Target, the beta-lactamase hydrolase domain-containing protein of Stutzerimonas nitrititolerans: MDIPIVRHDDAFATTGQLCLHDLDRVVAAGFRSILCNRPDGEGGAEQPGSEALSVRAEQLGLAFAYLPIPSVDVGEDEVRAFARVLELLPKPVLAFCRTGRRSSRLHERYLADFTSYAAPRVQESAC

Starting nanobody, numbered sequentially along the chain: QVQLVESGGGLVQAGGSLRLSCAASGNIRSLVVMGWYRQTPGSQRELVATIPRYRGGEAGNTNYVDSVKGRFTISGDNAKNTVYLQMSSLKPEDTAVYYCNLENVGSGSGYSDDYWGQGTQVTVSS

A model of the two together, with the target as the first chain:
């Protein structure tokens, strides 16, 4: 199955729901980690469980983390948890939810809150 | 619930070596941070070393307190859910109770849990 991957930077990319057979392609694309942002059970019986994906990731040498995000309206605590998880995971990380929108929003909020681009720019670094 | 069992402490002369072990069992998540802390009487617990651990991939970045860099090495054994602290070039100021810690990171309920071992005594004589 061809699932579009959106690269946000050198360390982080997003995609839609991964199935067990997609993980071989995730390895082939050079990712070191998978971050599951889709709550288990959200898509019913057809949704692969995060634990099953975690077991398959282990077999392939991929790191795996589960951080469920129920909506695109991400809160401060969820952004802090994401920052902690992203700090710990080997890069590059491929995150997913149903369509990738929640994972992308989470990363957008992380960049705004934790990489100092949220502060007004009063001076530029020399280059 | 997570249970941590430390071993490997004891009495050693300055300049000597010890290897501490911490075996984890119970409901361990796919991403955890394990580590060692130490405490002397009258002081708060001090971070010694941490290592992220996850089901696949290479080991994550280790962290050490400055006073042990170059002398202590933290490592893990994924198959046994065990971490080790190899302590070399031991000094009398390394004398402390050493505690293992495990943080379950990221969960379906959206919180992290910390678990602690009961500690193992390390005594370094001059």
């Amino acid at each position: 199955m061809d699932i579009p991957i959106v690269r946000h930077d050198d360390a982080f990319a997003t995609t839609g729901q991964l199935c067990l057979h997609d993980l071989d392609r995730v390895v082939a694309a050079g990712f070191r980690s998978i971050l599951c942002n889709r709550p288990d059970g959200e898509g019913g019986a057809e949704q692969p469980g995060s634990e099953a994906l975690s077991v398959r990731a282990e077999q392939l040498g991929l790191a795996f983390a589960y951080l469920p995000i129920p909506s695109v309206d991400v809160g401060e605590d969820e952004v802090r948890a994401f920052a902690r998880v992203l700090e710990l995971l080997p890069k590059p990380v491929l995150a997913f939810c149903r369509t990738g929108r929640r994972s992308s929003r989470l990363h957008e909020r992380y960049l705004a809150d934790f990489t100092s681009y949220a502060a007004p720019r009063v001076q530029e670094s020399a280059c | 619930q997570v249970q941590l069992v430390e071993s490997g402490g004891g009495l050693v002369q300055a300049g000597g070596s010890l290897r501490l072990s911490c075996a984890a069992s119970g409901n361990i998540r796919s991403l955890v941070v394990m580590g060692w802390y130490r405490q002397t009487p009258g002081s708060q617990r001090e971070l010694v070393a941490t290592i992220p651990r996850y089901r696949g991939g290479e080991a994550g970045n280790t962290n050490y307190v400055d006073s042990v860099k170059g002398r202590f090495t933290i490592s893990g054994d994924n198959a046994k859910n065990t971490v080790y602290l190899q302590m070399s070039s031991l000094k009398p100021e390394d004398t402390a109770v050493y505690y293992c810690n495990l943080e379950n990171v990221g969960s379906g309920s959206g919180y992290s849990d910390d678990y602690w071992g009961q500690g193992t005594q390390v005594t370094v004589s001059s």

Every structure and effect described here is predicted by computer, and none is measured.

## Design 1

Q: Binder Ser30, in CDR1, hydrogen-bonds to the backbone of target Phe64, and Glu103, in CDR3, forms a salt bridge with target Arg84. What do serine 30 to isoleucine and glutamate 103 to aspartate do to predicted affinity?

A: They lower it, so the starting nanobody remains the parent. Ile30 rests against Phe64 without the hydrogen bond, and Asp103 still reaches Arg84. Binder Glu58 also loses its salt bridge to target Arg32. The missing hydroxyl may matter, but the two mutations cannot be separated.

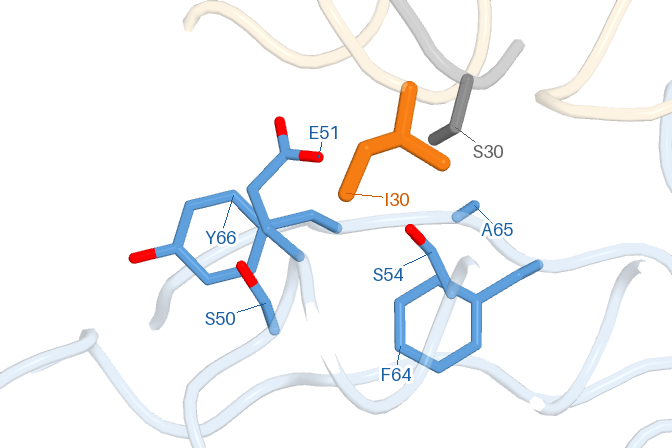
Serine 30 to isoleucine near target Phe64, Ala65 and Tyr66, with the old side chain gray, the new one orange and target residues blue. Dashes in these pictures mark polar contacts in a single prediction; the text goes by what most predictions agree on, which may be fewer bonds.

## Design 2

Q: Binder Gly57, in CDR2, makes a backbone hydrogen bond with target Gly61, while Ser107, in CDR3, grazes target Tyr66 and Pro68. Is modelled binding enhanced by glycine 57 to glutamate with serine 107 to phenylalanine?

A: No, it is essentially unaltered, and the parent stays. The nanobody sits differently, with Glu57 finding no lasting partner and Phe107 only brushing target Glu51, Ser54 and Tyr66.

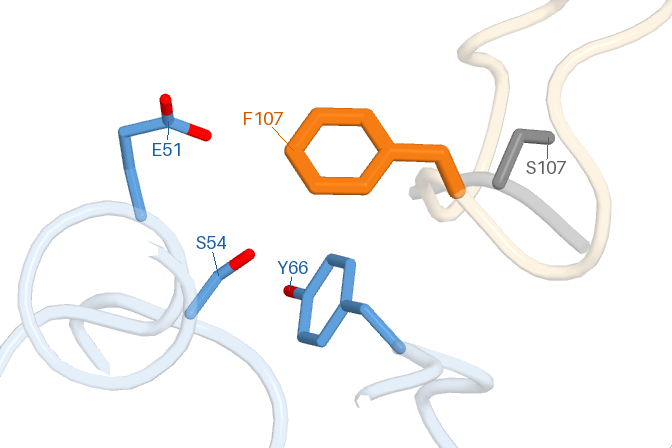
Serine 107 to phenylalanine, with target Glu51, Ser54 and Tyr66.

## Design 3

Q: Binder Tyr54, in CDR2, lies against target Ala63 and Pro90, and Gly57 bonds to target Gly61. With tyrosine 54 to glutamate and glycine 57 to phenylalanine, is predicted binding tightened or loosened?

A: Greatly loosened, by the look of it, and both mutations are dropped. The nanobody cannot be placed reliably, so new contacts are unknown. A charge probably suits that nonpolar patch less than a ring does, though Phe57 may also contribute.

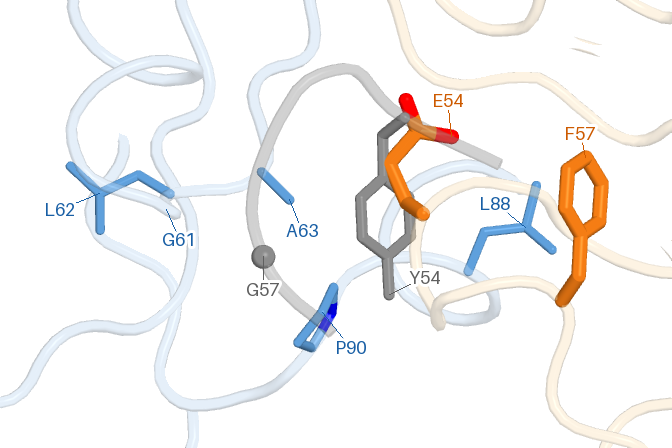
Tyrosine 54 to glutamate and glycine 57 to phenylalanine, with target Gly61, Ala63 and Pro90.

## Design 4

Q: Binder Pro52, in CDR2, leans on target Leu88, and Ser107 skims target Tyr66 and Pro68. Would proline 52 to valine and serine 107 to asparagine likely compromise the binder's hold?

A: Unlikely; the hold is predicted to tighten, and this becomes the parent. Val52 keeps the Leu88 contact and Asn107 settles against Pro68. Binder Ser30 now meets target Ala65, and binder Arg55 gains a backbone hydrogen bond with target Phe64. Either mutation might help the loops seat along this target strand.

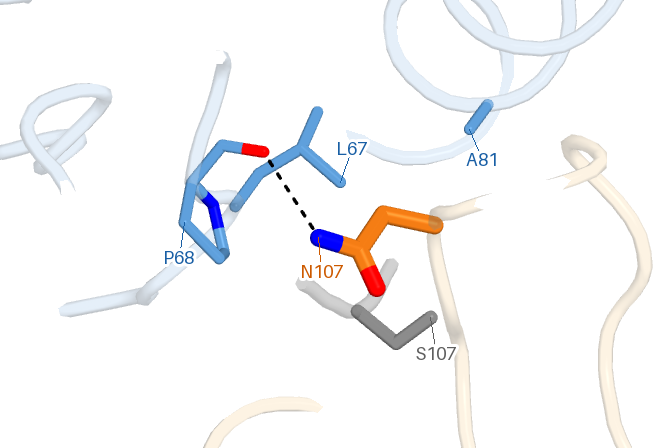
Serine 107 to asparagine near target Leu67, Pro68 and Ala81, with the old binder laid onto the new pose.

## Design 5

Q: Binder Gly57 now only skirts target Gly61, Leu62 and Ala63, and Ser109, in CDR3, grazes target Asp77. Would glycine 57 to arginine with serine 109 to proline be a gain or a loss for predicted binding?

A: Neither one, so the parent stands. Arg57 hydrogen-bonds to the Gly61 backbone and lies along target Gly61, Ala63 and Pro90, while Pro109 has no steady partner. Repulsion from nearby target Arg32 may offset the added contact.

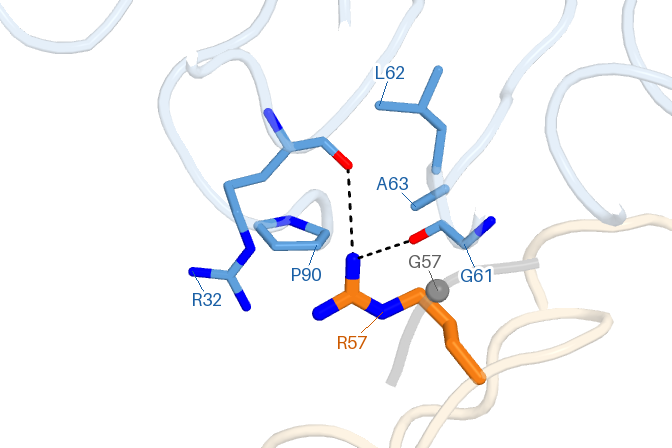
Glycine 57 to arginine, with target Arg32, Gly61, Ala63 and Pro90.

## Design 6

Q: Binder Ser30 touches target Ala65 and bonds to the backbone of target Tyr66, while Val52 contacts target Leu88. What is the expected outcome of serine 30 to threonine and valine 52 to glycine?

A: Probably much diminished binding, and neither is kept. Thr30 bonds to and rests on target Phe64, Gly52 scarcely reaches Leu88, and binder Arg55 loses its backbone bond to Phe64. Removing the nonpolar cover over Leu88 is a plausible cause, though not an isolated one.

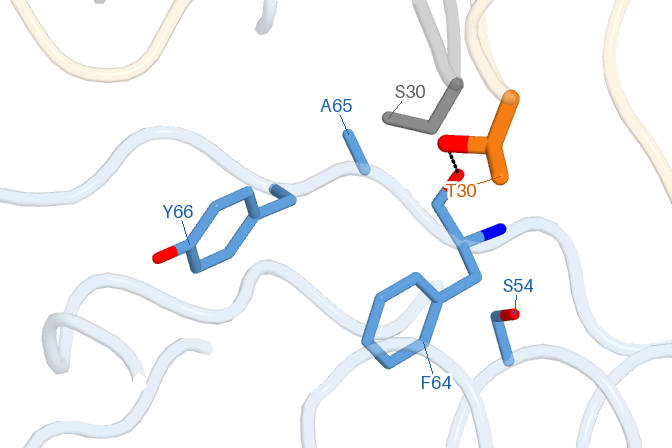
Serine 30 to threonine, with target Phe64, Ala65 and Tyr66.

## Design 7

Q: Binder Gly57 lightly touches target Gly61 through Ala63, and Ser109 brushes target Asp77. What do glycine 57 to alanine and serine 109 to glycine do to computed affinity?

A: Nothing meaningful; it holds steady and the parent is retained. Ala57 meets Ala63, and Gly109 still brushes Asp77. Backbone contacts elsewhere are both gained and lost, perhaps evening out.

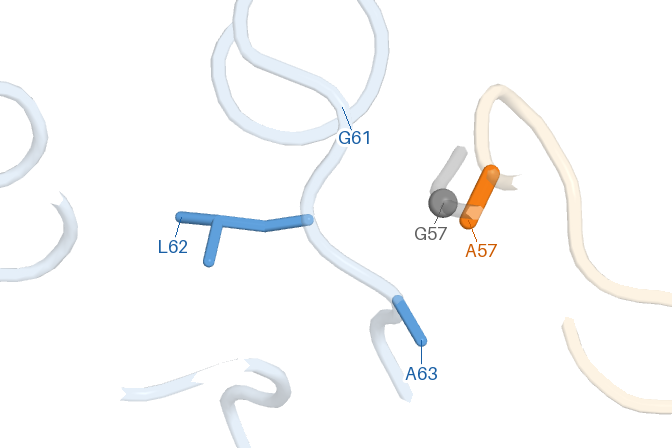
Glycine 57 to alanine, with target Gly61, Leu62 and Ala63.

## Design 8

Q: Binder Tyr54 covers target Ala63 and Pro90. Binder Arg55 forms salt bridges with target Glu51 and Glu58 and hydrogen-bonds to target Ser54 and the Phe64 backbone. Is predicted binding enhanced by tyrosine 54 to valine with arginine 55 to threonine?

A: No, it is sharply diminished, and the parent stays. Val54 reaches Ala63 but not Pro90. Thr55 keeps the backbone bond and touches target Glu58, but the salt bridges and serine bond vanish. These shorter side chains apparently lack the reach, and threonine the charge, that this surface favors.

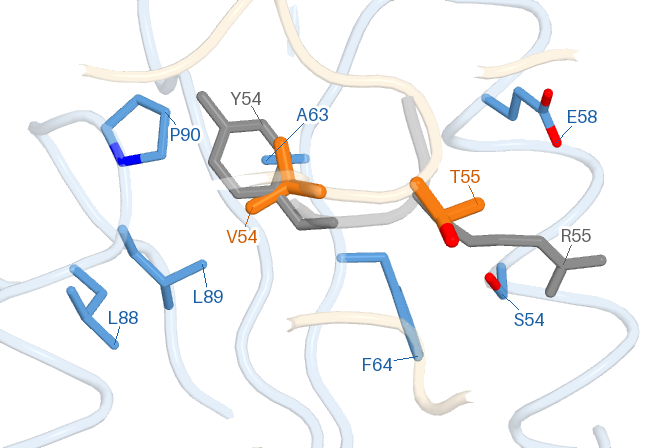
Arginine 55 to threonine and tyrosine 54 to valine, with target Ser54, Glu58, Ala63 and Pro90.

## Design 9

Q: In binder CDR3, Gly106 grazes target Leu67 and Ala81, and Gly110 grazes target Asp77 and Glu78. With glycine 106 to lysine and glycine 110 to serine, is modelled binding tightened or loosened?

A: Loosened considerably, it seems, so both are discarded. Lys106 only skims Ala81 and Ser110 only skims Asp77. Binder Val105 loses target Leu88, and Ser30 loses target Ala65. The loop may need a glycine's flexibility to seat its neighbors.

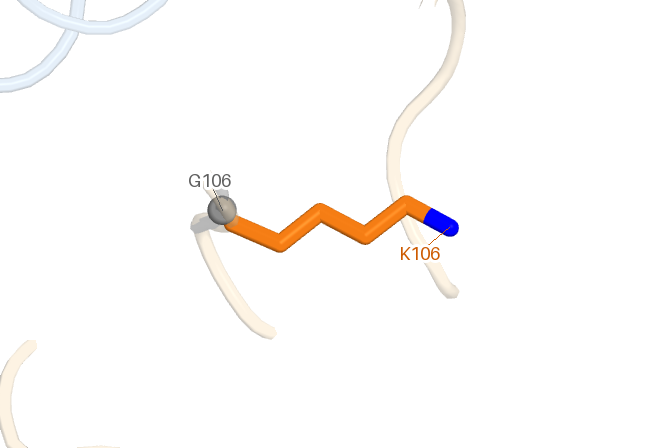
Glycine 106 to lysine, with no target residue near enough to draw.

## Design 10

Q: Binder Glu103 pairs with target Arg84, and Gly108 just reaches target Glu78. Would glutamate 103 to aspartate and glycine 108 to proline likely compromise the hold?

A: Yes, a weaker hold is predicted, and the parent remains. Asp103 keeps the salt bridge and Pro108 nestles against target Leu67 and Pro68, though binder Ser30 leaves target Ala65. These contacts do not clearly explain the decline. Aspartate also features in design 1, hinting that the longer glutamate fits better.

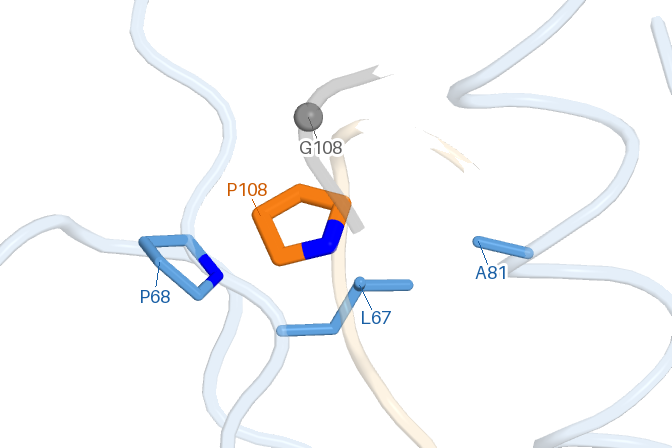
Glycine 108 to proline, with target Leu67, Pro68 and Ala81.

## Design 11

Q: Binder Gly57 skims target Gly61 through Ala63, and Val105, in CDR3, rests against target Arg84 and Leu88. Would glycine 57 to leucine with valine 105 to isoleucine be a gain or a loss?

A: A predicted gain, making this the parent. Leu57 lies against Gly61 and Ala63, and Ile105 against target Val85 and Leu88. Binder Tyr54 gains a hydrogen bond to the Leu88 backbone, and Ser30 moves its bond from target Tyr66 to Phe64. Either enlarged side chain may cover nonpolar surface more snugly.

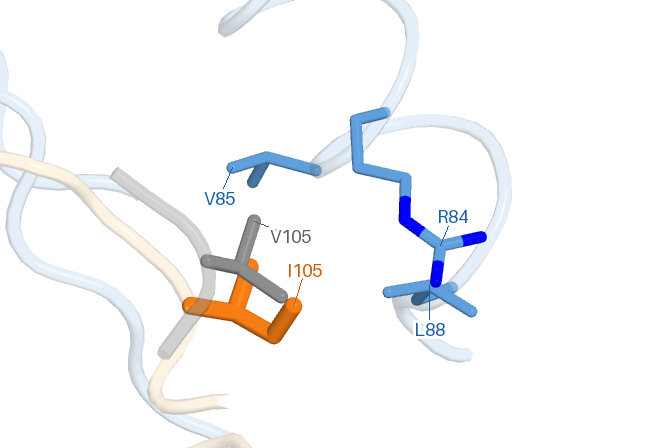
Valine 105 to isoleucine, with target Arg84, Val85 and Leu88.

## Design 12

Q: Binder Ser30 bonds to the backbone of target Phe64, while Val32, also in CDR1, has no stable target contact. What is the expected outcome of serine 30 to threonine and valine 32 to tyrosine?

A: Probably improved binding, and both mutations pass into the new parent. Thr30 keeps the hydrogen bond and also presses against Phe64, while Tyr32 finds no steady partner. Binder Leu31 gains contact with target Val85, and Asn107 a backbone bond with target Tyr66. Tyr32 could act indirectly by shaping the loops. Threonine's tolerance here points toward Gly52 as the trouble in design 6.

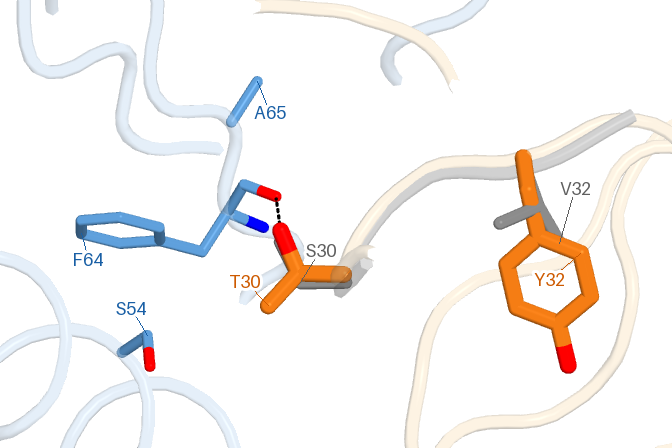
Serine 30 to threonine and valine 32 to tyrosine, with target Ser54, Phe64 and Ala65.

## Design 13

Q: Binder Leu57 spans target Gly61, Leu62 and Ala63, and Gly106 brushes target Tyr66 and Leu67. What do leucine 57 to isoleucine and glycine 106 to arginine do to predicted affinity?

A: They lower it steeply, and the parent is kept. Ile57 preserves leucine's contacts, Arg106 hardly meets Leu67, and binder Asn107 loses its backbone bond to Tyr66. As in design 9, a long, positive side chain at 106 may unsettle CDR3.

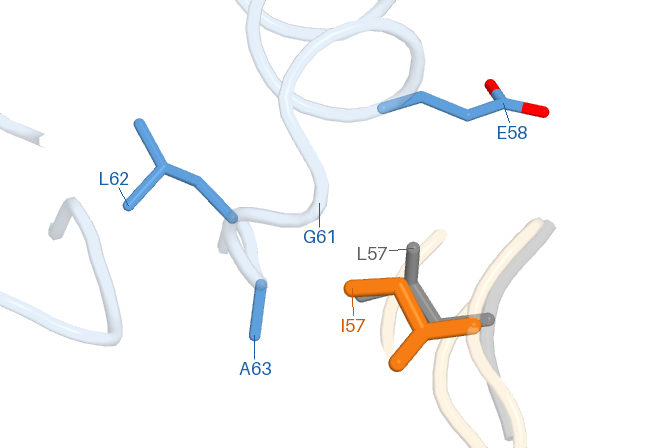
Leucine 57 to isoleucine, with target Gly61, Leu62 and Ala63.

## Design 14

Q: Binder Thr30 bonds to and touches target Phe64, and Leu31 sits among target Ala65, Val85, Leu88 and Leu89. Is computed binding enhanced by threonine 30 to isoleucine with leucine 31 to phenylalanine?

A: No, it is heavily diminished, and neither carries forward. Ile30 gives up Phe64 to lean on target Ser54, while Phe31 keeps leucine's partners. Binder Arg55 loses target Ser54 and Glu58, and Leu57 loses target Leu62. The absent hydroxyl, the bulkier ring or both may displace the binder.

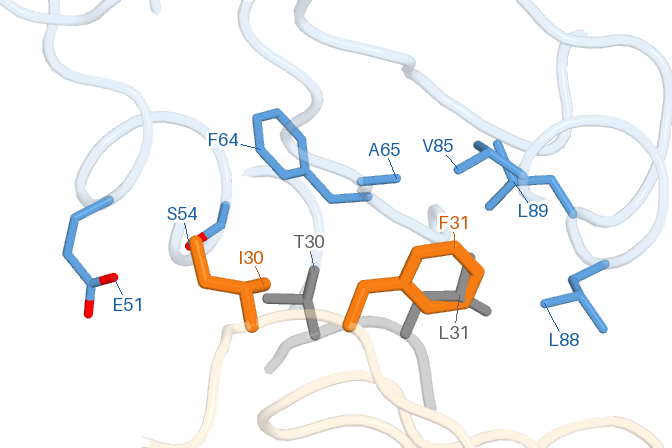
Leucine 31 to phenylalanine and threonine 30 to isoleucine, with target Ser54, Phe64, Val85 and Leu88.

## Design 15

Q: Binder Leu57 covers target Gly61 through Ala63, and Asn107 rests on target Tyr66, bonding backbone to backbone. With leucine 57 to valine and asparagine 107 to aspartate, is predicted binding tightened or loosened?

A: Loosened, by the look of it, so the parent stands. Val57 retains only Gly61, and Asp107 merely skims Tyr66 and target Pro68. Binder Tyr54 picks up target Leu89, apparently too little to compensate.

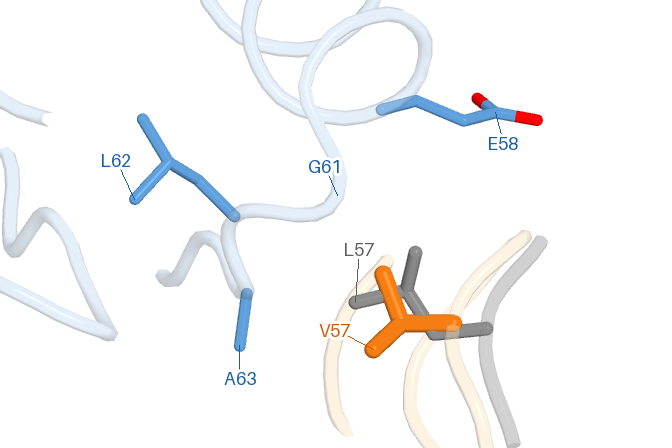
Leucine 57 to valine, with target Gly61, Leu62 and Ala63.

## Design 16

Q: Binder Arg55 engages target Glu51, Ser54 and Glu58, and Leu57 lies across target Gly61 through Ala63. Would arginine 55 to tryptophan and leucine 57 to glutamine likely compromise the hold?

A: Yes, a severe loss is predicted, and both are set aside. Trp55 rests on Ser54 but cannot form salt bridges, and Gln57 trades nonpolar contact for a hydrogen bond to the Gly61 backbone. As in design 8, losing the positive charge beside an acidic helix is a likely contributor.

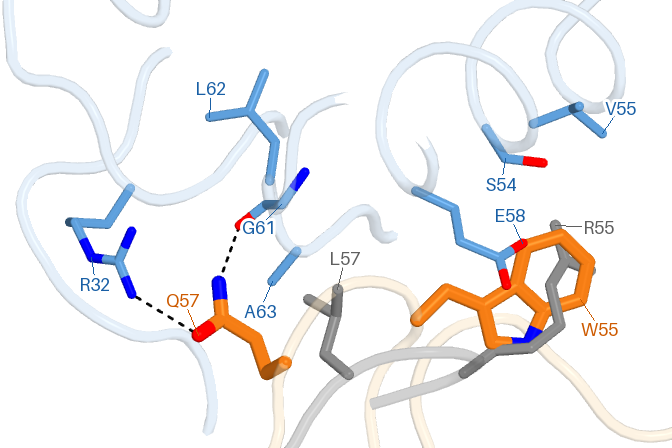
Leucine 57 to glutamine and arginine 55 to tryptophan, with target Ser54, Glu58, Gly61 and Ala63.

## What the predictions favor

The best overall is design 12, with a confidently modelled interface and predicted binding far better than at the start. It carries Thr30, Tyr32, Val52, Leu57, Ile105 and Asn107.

Its sequence: QVQLVESGGGLVQAGGSLRLSCAASGNIRTLYVMGWYRQTPGSQRELVATIVRYRGLEAGNTNYVDSVKGRFTISGDNAKNTVYLQMSSLKPEDTAVYYCNLENIGNGSGYSDDYWGQGTQVTVSS

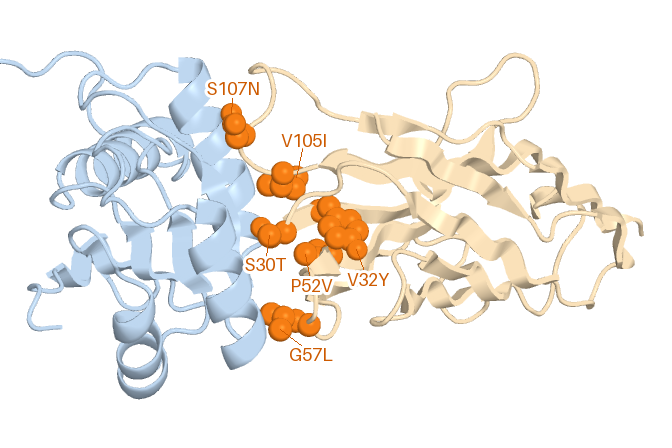
The whole final complex, with the target pale blue, the binder pale orange and side chains that differ from the start as orange spheres.

Because mutations come in pairs, individual preferences are inferences. The predictions favor aliphatic side chains around target Leu88, supplied by binder Leu31, Val33, Val52 and Ile105. They favor binder Tyr54 over target Ala63 and Pro90, and Leu57 along target Gly61 through Ala63, although several other residues at 57 are tolerated in earlier parents.

On the polar side, they favor binder Arg55 facing target Glu51 and Glu58, and binder Glu103 facing target Arg84. A small hydroxyl side chain at binder position 30 bonds to the backbone of target Phe64, and Asn107 lies against target Tyr66, bonded through its backbone.

On this evidence, the binder changes to avoid are losing the hydroxyl at 30 or the charge at 55, enlarging Leu31, shrinking Val52 or Tyr54, putting aspartate at 103 or 107, and replacing Gly106 with a long, positive side chain.